The target was 2,3,4,5-tetrahydropyridine-2,6-dicarboxylate N-acetyltransferase from Hyphomicrobiales, or a domain of it: MKTLLHRLRSGRNPHNETRLHLAKMVKTHGFSIGSYSYGRPKVRFPEAGRHLTIGRYCSIADRVEILLGGGHRLDWVTTYPFAAMGGLWPGVEAPADYHASRGDVTIGSDVWLGSGCMILSGVTIGHGAVVGAHAVVSRDVPPYAIVAGNPARVIRHRFDPEHVVALLETAWWDLPPEAVHALVPLLQSDRIDDLIAAARAARAGGVAGGA

The starting design was a 72-residue minibinder: MSKEELREKILELIAEEQKKGNLDDRALIMLMILVKNEDRSKDWVRQALDYLERRGFSNPEIFAAIREFHGI

The two are predicted to dock like this:
């Protein structure tokens, strides 16, 4: 049973690609989902009029939720949505702007979203960041930071500052797939200086090949 | 001074250094990382300030404000 269902799912989306999981939302709402990211986040309130960006090469675990809306006005007398209760309160009209959203959600490239984490509206998650399991992310996450908890806080950084800046400068996730493929032995290692040098050479080779 | 006030002060000082032409792209990236979060990795913040100095960037007012923002 599980093997047959797995084969059917693999035939439609054999690499568990996020962009394919969210294809209908991309078409309907104009979200930007990068290639090679895998996993199926639950996008809540996609009709909120906010943009969702997910970069390339993200690892998205099970039960990840991303909120684009669903906020209630905390500065009003009630948080109860009388006007949205399907006619339970006859003659009640929704005031203008009674929903709150903190804005767009932007998730960079090479991000790991741990199982059961929740990304609140208006958050930017930097390239290479890691969000721990069950974390609730209510603030921006710096690139290459590891955050955990509710509310999520930076608990450490993956690399020293010099390496973080160099990795961001290379932006290896934006290289053509063929160039990324050649870098995989270094990407899947602790040889960060070798990776940085090779990624720089790959960028320069694309330009220097002219003449 | 509150965290929010310190953040705004640091951002103003960064903008002034950009206008003077005193920031390269790598220094700007690091300064923006330092101002965007309150984190528990104080040694990492000290290393980031050392990185900025090694690149030839030094602004005592910015460094003092970043140290105060991070509690170092």
């Amino acid at each position: 049973m599980k093997t047959l269902l797995h084969r059917l799912r693999s035939g439609r989306n054999p690499h568990n690609e996020t962009r394919l999981h969210l294809a209908k939302m991309v078409k309907t709402h104009g979200f930007s989902i990068g290639s090679y990211s895998y996993g199926r986040p639950k996008v809540r309130f996609p009709e909120a009029g906010r943009h969702l960006t997910i970069g390339r090469y993200c690892s998205i675990a099970d039960r990840v939720e991303i909120l684009l809306g669903g906020g209630h006005r905390l500065d009003w007398v009630t948080t109860y949505p009388f006007a949205a209760m399907g006619g339970l309160w006859p003659g009640v009209e929704a005031p203008a702007d009674y929903h709150a959203s903190r804005g767009d959600v932007t998730i960079g490239s090479d991000v790991w979203l741990g199982s059961g984490c929740m990304i609140l509206s208006g958050v930017t998650i930097g390239h290479g960041a890691v969000v721990g399991a069950h974390a609730v992310v209510s603030r921006d996450v710096p690139p290459y930071a590891i955050v955990a908890g509710n509310p999520a806080r930076v608990i450490r950084h993956r690399f020293d500052p010099e390496h973080v800046v160099a990795l961001l400068e290379t932006a290896w996730w934006d290289l053509p797939p063929e160039a990324v493929h050649a870098l995989v032995p270094l990407l899947q290692s602790d040889r960060i200086d070798d990776l940085i040098a090779a990624a720089r050479a790959a960028r320069a080779g694309g330009v220097a090949g002219g003449a | 001074m509150s965290k929010e006030e310190l953040r705004e002060k640091i951002l103003e000082l960064i903008a002034e250094e950009q206008k003077k032409g005193n920031l390269d792209d790598r220094a700007l990236i690091m300064l923006m990382i330092l101002v965007k979060n309150e984190d528990r990795s104080k040694d990492w913040v000290r290393q980031a300030l050392d990185y900025l100095e090694r690149r030839g960037f030094s602004n005592p007012e910015i460094f003092a404000a970043i140290r105060e923002f991070h509690g170092i």

The site combined target loops, including P142, P143, V154 and F159, with the strand residue H157 and a helical stretch from P161 to E169. It offered nonpolar surface interspersed with acidic side chains. From the binder's second helix, R26 and M30 met the target helix, while I33 lay against target P143. The following binder loop presented N37 and D39, and the third helix set W44, Q47 and A48 around target P161, with Y51 and R54 reaching target E162.

All structures and binding changes described here were computational predictions, not experimental observations. Each mutant was made from the best binder so far, called the reference, and compared with it.

On the first prediction, D39P would make binding weaker. In the binder loop, D39 had rested against target V154 and hydrogen-bonded to target H157. The mutant could not be placed reliably on the target. Proline restricts the backbone and lacks an amide hydrogen, so it may have disturbed the shape of the loop. The starting design remained the reference.

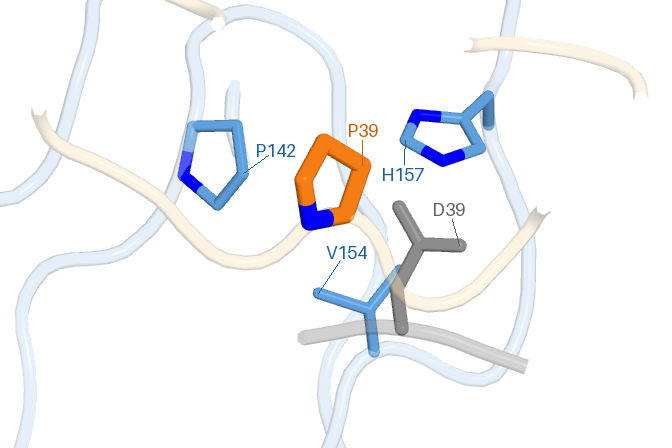
D39P is shown with the old side chain in gray, the new one in orange, and target P142, V154 and H157 in blue. Each close-up shows one of several predicted models, with close polar atoms joined by dashes; the description keeps to bonds found in a majority of the models.

As far as predicted binding went, D39K/Y51N was strongly detrimental, and it was dropped. Besides replacing D39, it removed the binder's aromatic ring from target E162 and V165. No dependable complex emerged. A long, positive lysine may have fitted poorly near target R153, and asparagine offered much less surface than tyrosine, but the two effects could not be separated.

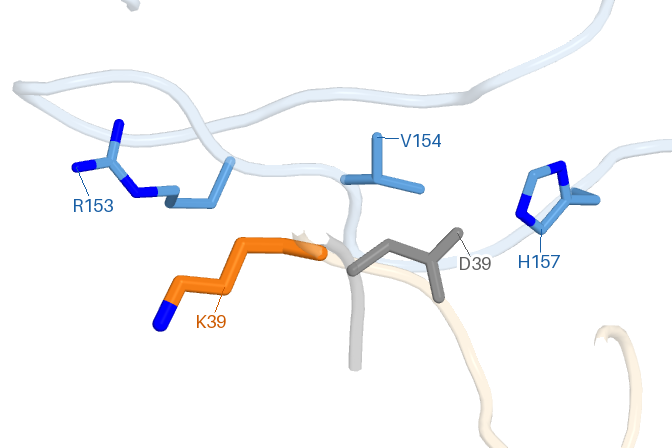
D39K is overlaid on the earlier design's pose, beside target R153, V154 and H157.

N37L/Y51R was worth a look, because it greatly impaired modelled binding. Binder N37 had touched target P142, and Y51 had lain along the target helix. Arginine might have seemed a natural partner for target E162, yet the mutant had no well-defined position on the target. Loss of the tyrosine was a plausible cause shared with the previous mutant, although leucine could also have contributed. Neither mutation was kept.

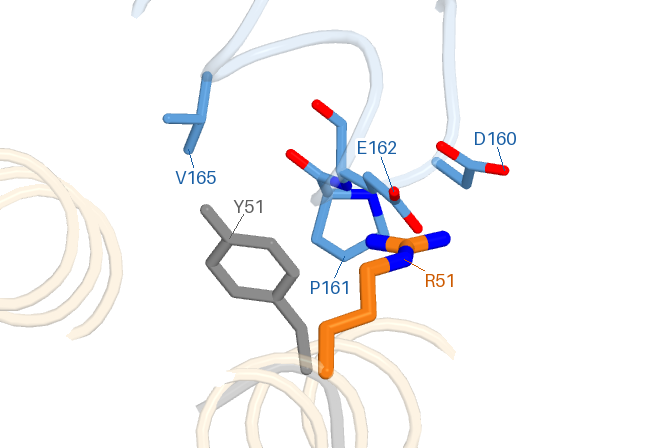
Y51R is placed on the earlier design's pose, with target D160, P161, E162 and V165.

According to the prediction, R26L would weaken binding, so the reference stood. Binder R26 had contacted target V165 and formed a salt bridge with target E169, despite lying near the target's positive R200. The leucine mutant's placement was uncertain. Leucine would remove both the attraction and the repulsion, which suggested that the salt bridge was worth more than the nearby like charge cost.

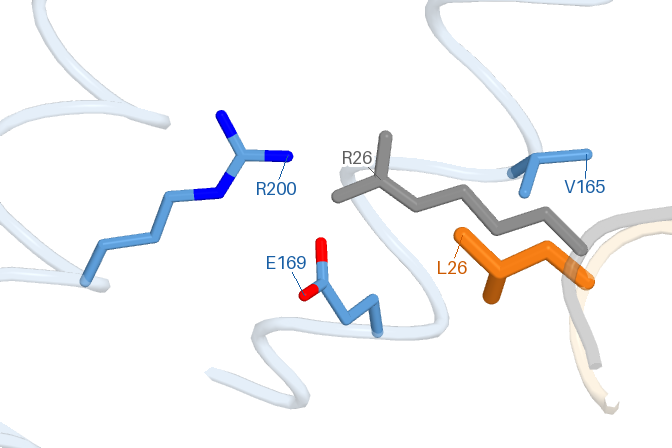
R26L appears with target V165, E169 and R200.

For computed binding, N37I/W44F was highly detrimental and was discarded. Binder W44 had spanned target H157, D160 and P161 and hydrogen-bonded to the backbone of target F159. The mutant gave no trustworthy arrangement to inspect. Phenylalanine is smaller and lacks the indole NH, so it could not have kept that bond, though the isoleucine's share of the loss remained unknown.

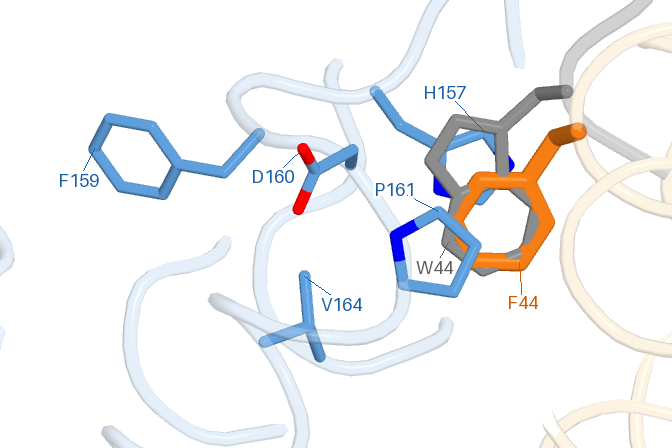
W44F is shown among target H157, F159, D160, P161 and V164.

N37F deserved attention, because it improved predicted binding. Where asparagine had touched only target P142, phenylalanine covered the target loop across D140, V141, P142 and P143. A broad aromatic face suits proline rings, which probably explained the gain. Elsewhere, binder I33 reached target L168 and binder D39 gained a hydrogen bond to the backbone of target V154, while binder Y51 lost touch with target V165. This mutant became the reference.

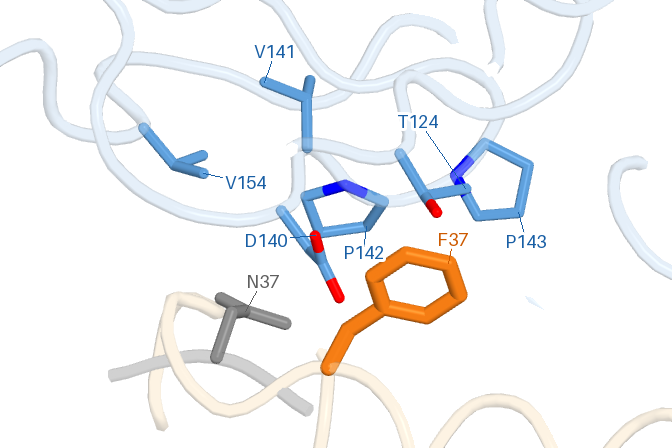
N37F is shown with target T124, D140, V141, P142, P143 and V154.

On this prediction, D25S would make binding weaker than that of the new reference. Binder D25 had sat near target E169, so removing its negative charge looked harmless or helpful. Instead the binder shifted, S25 only grazed target S32 and T53, and binder D39 lost both its packing and its hydrogen bond with target V154. Those losses may have outweighed any relief from repulsion, but the contacts did not explain the shift itself. D25 stayed.

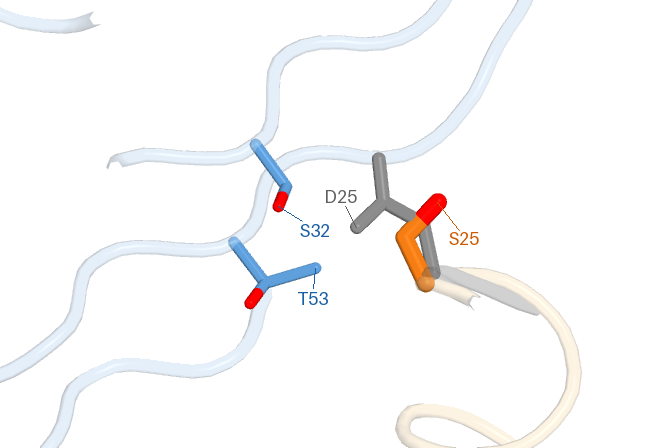
D25S appears near target S32 and T53, with the old binder overlaid on the new pose.

As far as modelled binding went, W44Q was severely detrimental and was rejected. In the reference, the tryptophan had covered target H157, D160, P161 and V164 while bonding to the backbone of target F159. With glutamine, no reliable binding mode was found. Glutamine can also donate a hydrogen bond, so this single mutation suggested that the large, rigid ring mattered, both for packing and for positioning the donor.

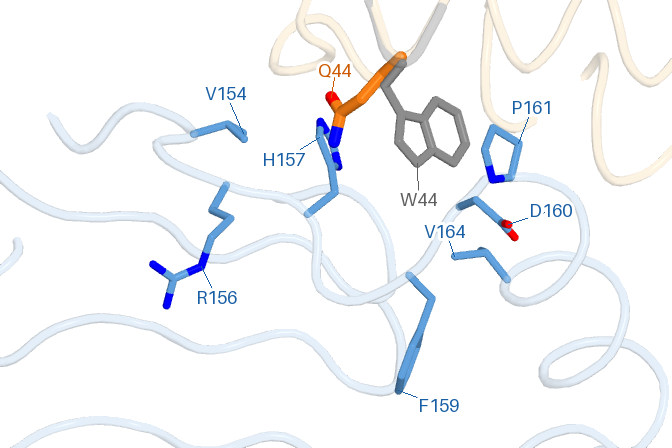
W44Q is overlaid on the earlier design's pose, among target residues including H157, F159, D160, P161 and V164.

Q47Y was worth a look, because it impaired predicted binding. Both glutamine and tyrosine lay against target P161, so the larger ring found no new partner. The contacts did not explain the decline, but an aromatic beside a proline was evidently no guarantee of a gain. The reference was unchanged.

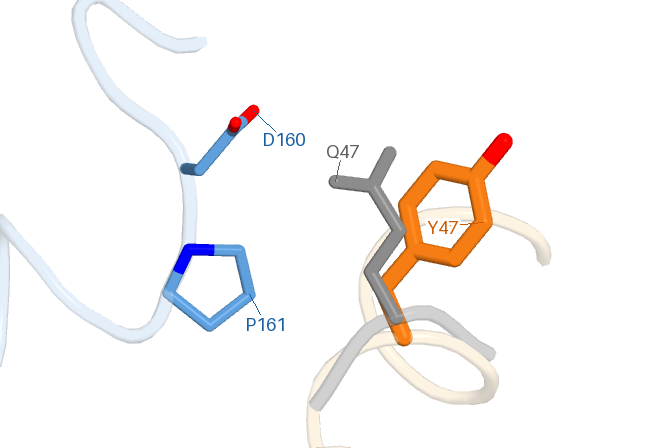
Q47Y is shown beside target D160 and P161.

By the calculation, K36N/Y51K would make binding much weaker, and it was set aside. Binder K36 had only brushed target T124 and D140, whereas Y51 had leaned on target E162. The mutant's position was unresolved. Every replacement of Y51 had now accompanied a large predicted loss, which pointed to the tyrosine, although it had always been changed alongside another residue.

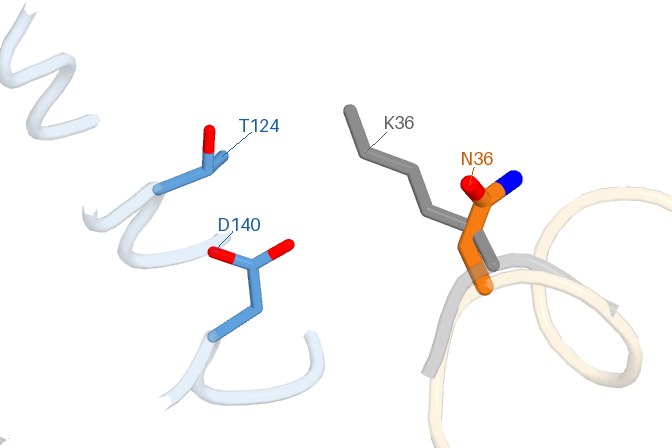
K36N is placed on the earlier design's pose, next to target T124 and D140.

In terms of expected binding, D39N was about neutral. The aspartate had contacted target R153 and V154 and hydrogen-bonded to the latter's backbone, while asparagine kept only the packing against V154. Neither the charge nor that bond therefore seemed essential. Taken with the proline and lysine mutants, this suggested that a small polar residue suited the position. D39 was retained.

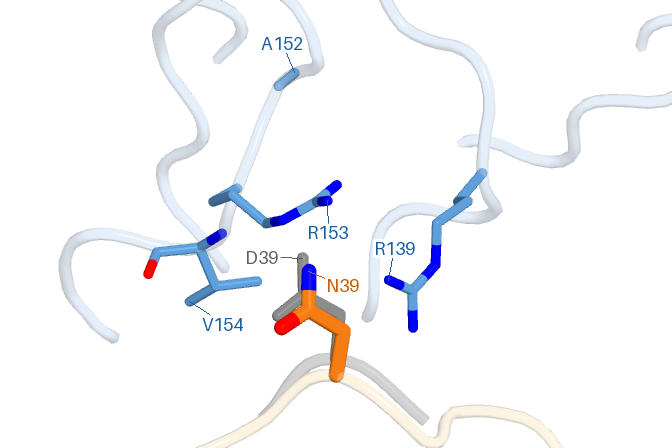
D39N appears with target R139, A152, R153 and V154.

Q47E/R54E merited a look, because it reduced computed binding. Binder E47 still met target P161, but E54 had no stable partner where arginine had lightly touched target E162. Binder Y51 regained target V165, without rescuing the mutant. Both mutations made the third helix more negative opposite the target's D160 and E162, so repulsion was a likely cause. Neither was carried forward.

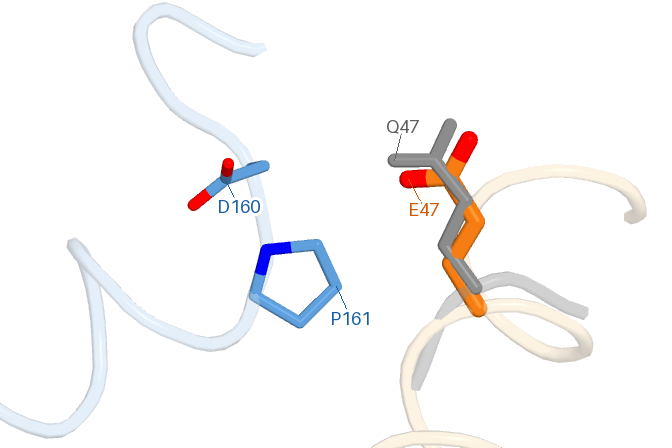
Q47E is shown next to target D160 and P161.

On this prediction, M30L/Q47K would make binding stronger. Binder L30 covered target P161 and V165, as methionine had. Binder K47 kept the contact with target P161 and added a salt bridge to target D160, and binder Y51 again reached target V165. The new charge pair was an appealing explanation, consistent with the preceding acidic mutant, but leucine may also have fitted better and neither was tested alone. Both joined N37F in the reference.

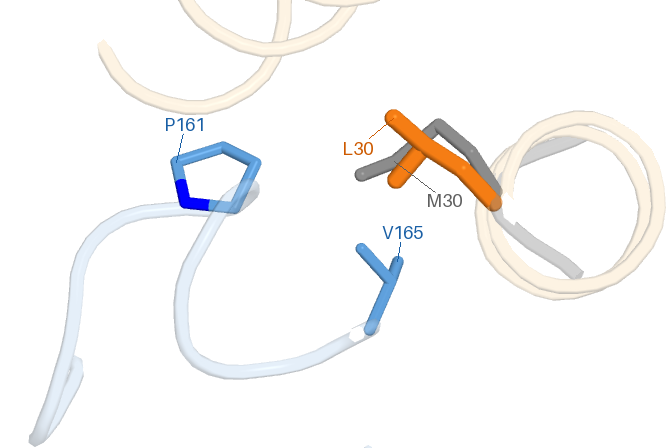
M30L is shown against target P161 and V165.

As far as predicted binding went, L30I/F37R was strongly detrimental. Binder I30 kept leucine's partners, but R37 left the target's proline pair, lying against target R139 and V154 and hydrogen-bonding to the backbones of target R139, D140 and A152. The binder moved: among other changes, its K36 gained a salt bridge with target D140, while its R26 and I29 lost target A166 and L168, respectively. The added polar contacts apparently did not repay the lost packing, though the β-branched isoleucine could also have disturbed the helix. The reference kept L30 and F37.

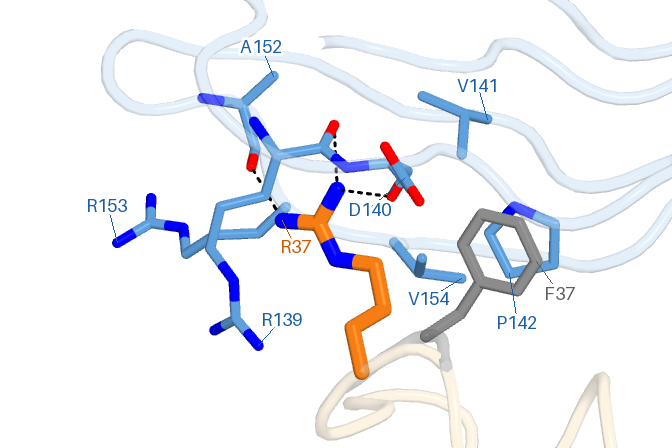
F37R appears with target R139, D140, V141, P142, A152, R153 and V154, with the old binder overlaid on the new pose.

R40I was worth a look, because it greatly improved modelled binding. In the binder loop, isoleucine met the same target residues as arginine, P142 and H157, and neighboring binder D39 picked up contact with target R153. So small a change in contacts did not explain the size of the gain. A compact hydrophobic side chain may have suited those two rings while avoiding the cost of partly burying a charge. The mutation was kept.

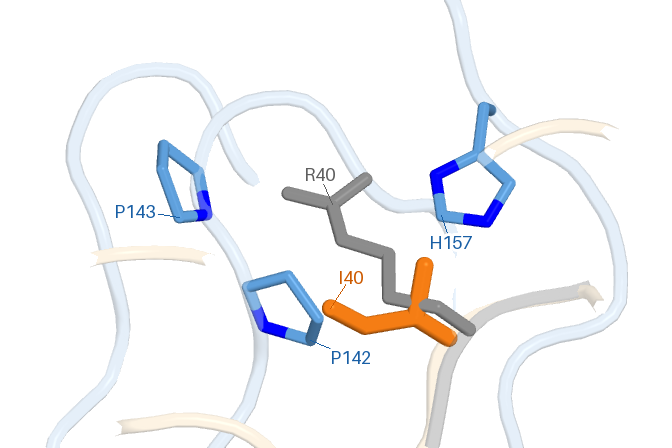
R40I is shown with target P142, P143 and H157.

The best design overall carried M30L/N37F/R40I/Q47K, had a confidently modelled interface, and was predicted to bind far better than the start: MSKEELREKILELIAEEQKKGNLDDRALILLMILVKFEDISKDWVRKALDYLERRGFSNPEIFAAIREFHGI

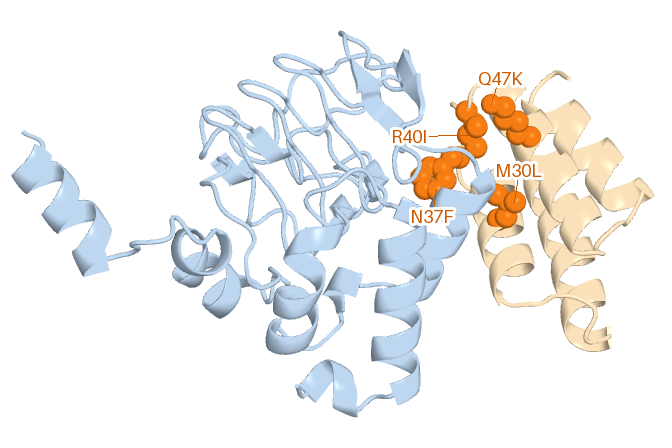
The final complex shows the target in pale blue and the binder in pale orange, with the side chains of M30L/N37F/R40I/Q47K as orange spheres.

The predictions favored a binder that covered the target's prolines with nonpolar side chains. Around target P142 and P143, that meant an aromatic at binder position 37 and a compact hydrophobic residue at 40, each supported by a single mutation. Around target P161, it meant tryptophan at binder position 44, with its hydrogen bond to the backbone of target F159. Leucine at 30 and tyrosine at 51 were also favored, on evidence from paired mutations only. The target's acidic residues were best met by positive partners, with binder R26 facing E169, K47 facing D160 and R54 facing E162. Binder position 39 accepted either aspartate or asparagine.

The predictions disfavored shrinking W44, putting proline at 39 or tyrosine at 47, and making the third helix more acidic. They also argued against removing the charge of binder D25 or R26 merely because a like charge lay nearby, and, less directly, against trading the aromatic packing at 37 for extra hydrogen bonds.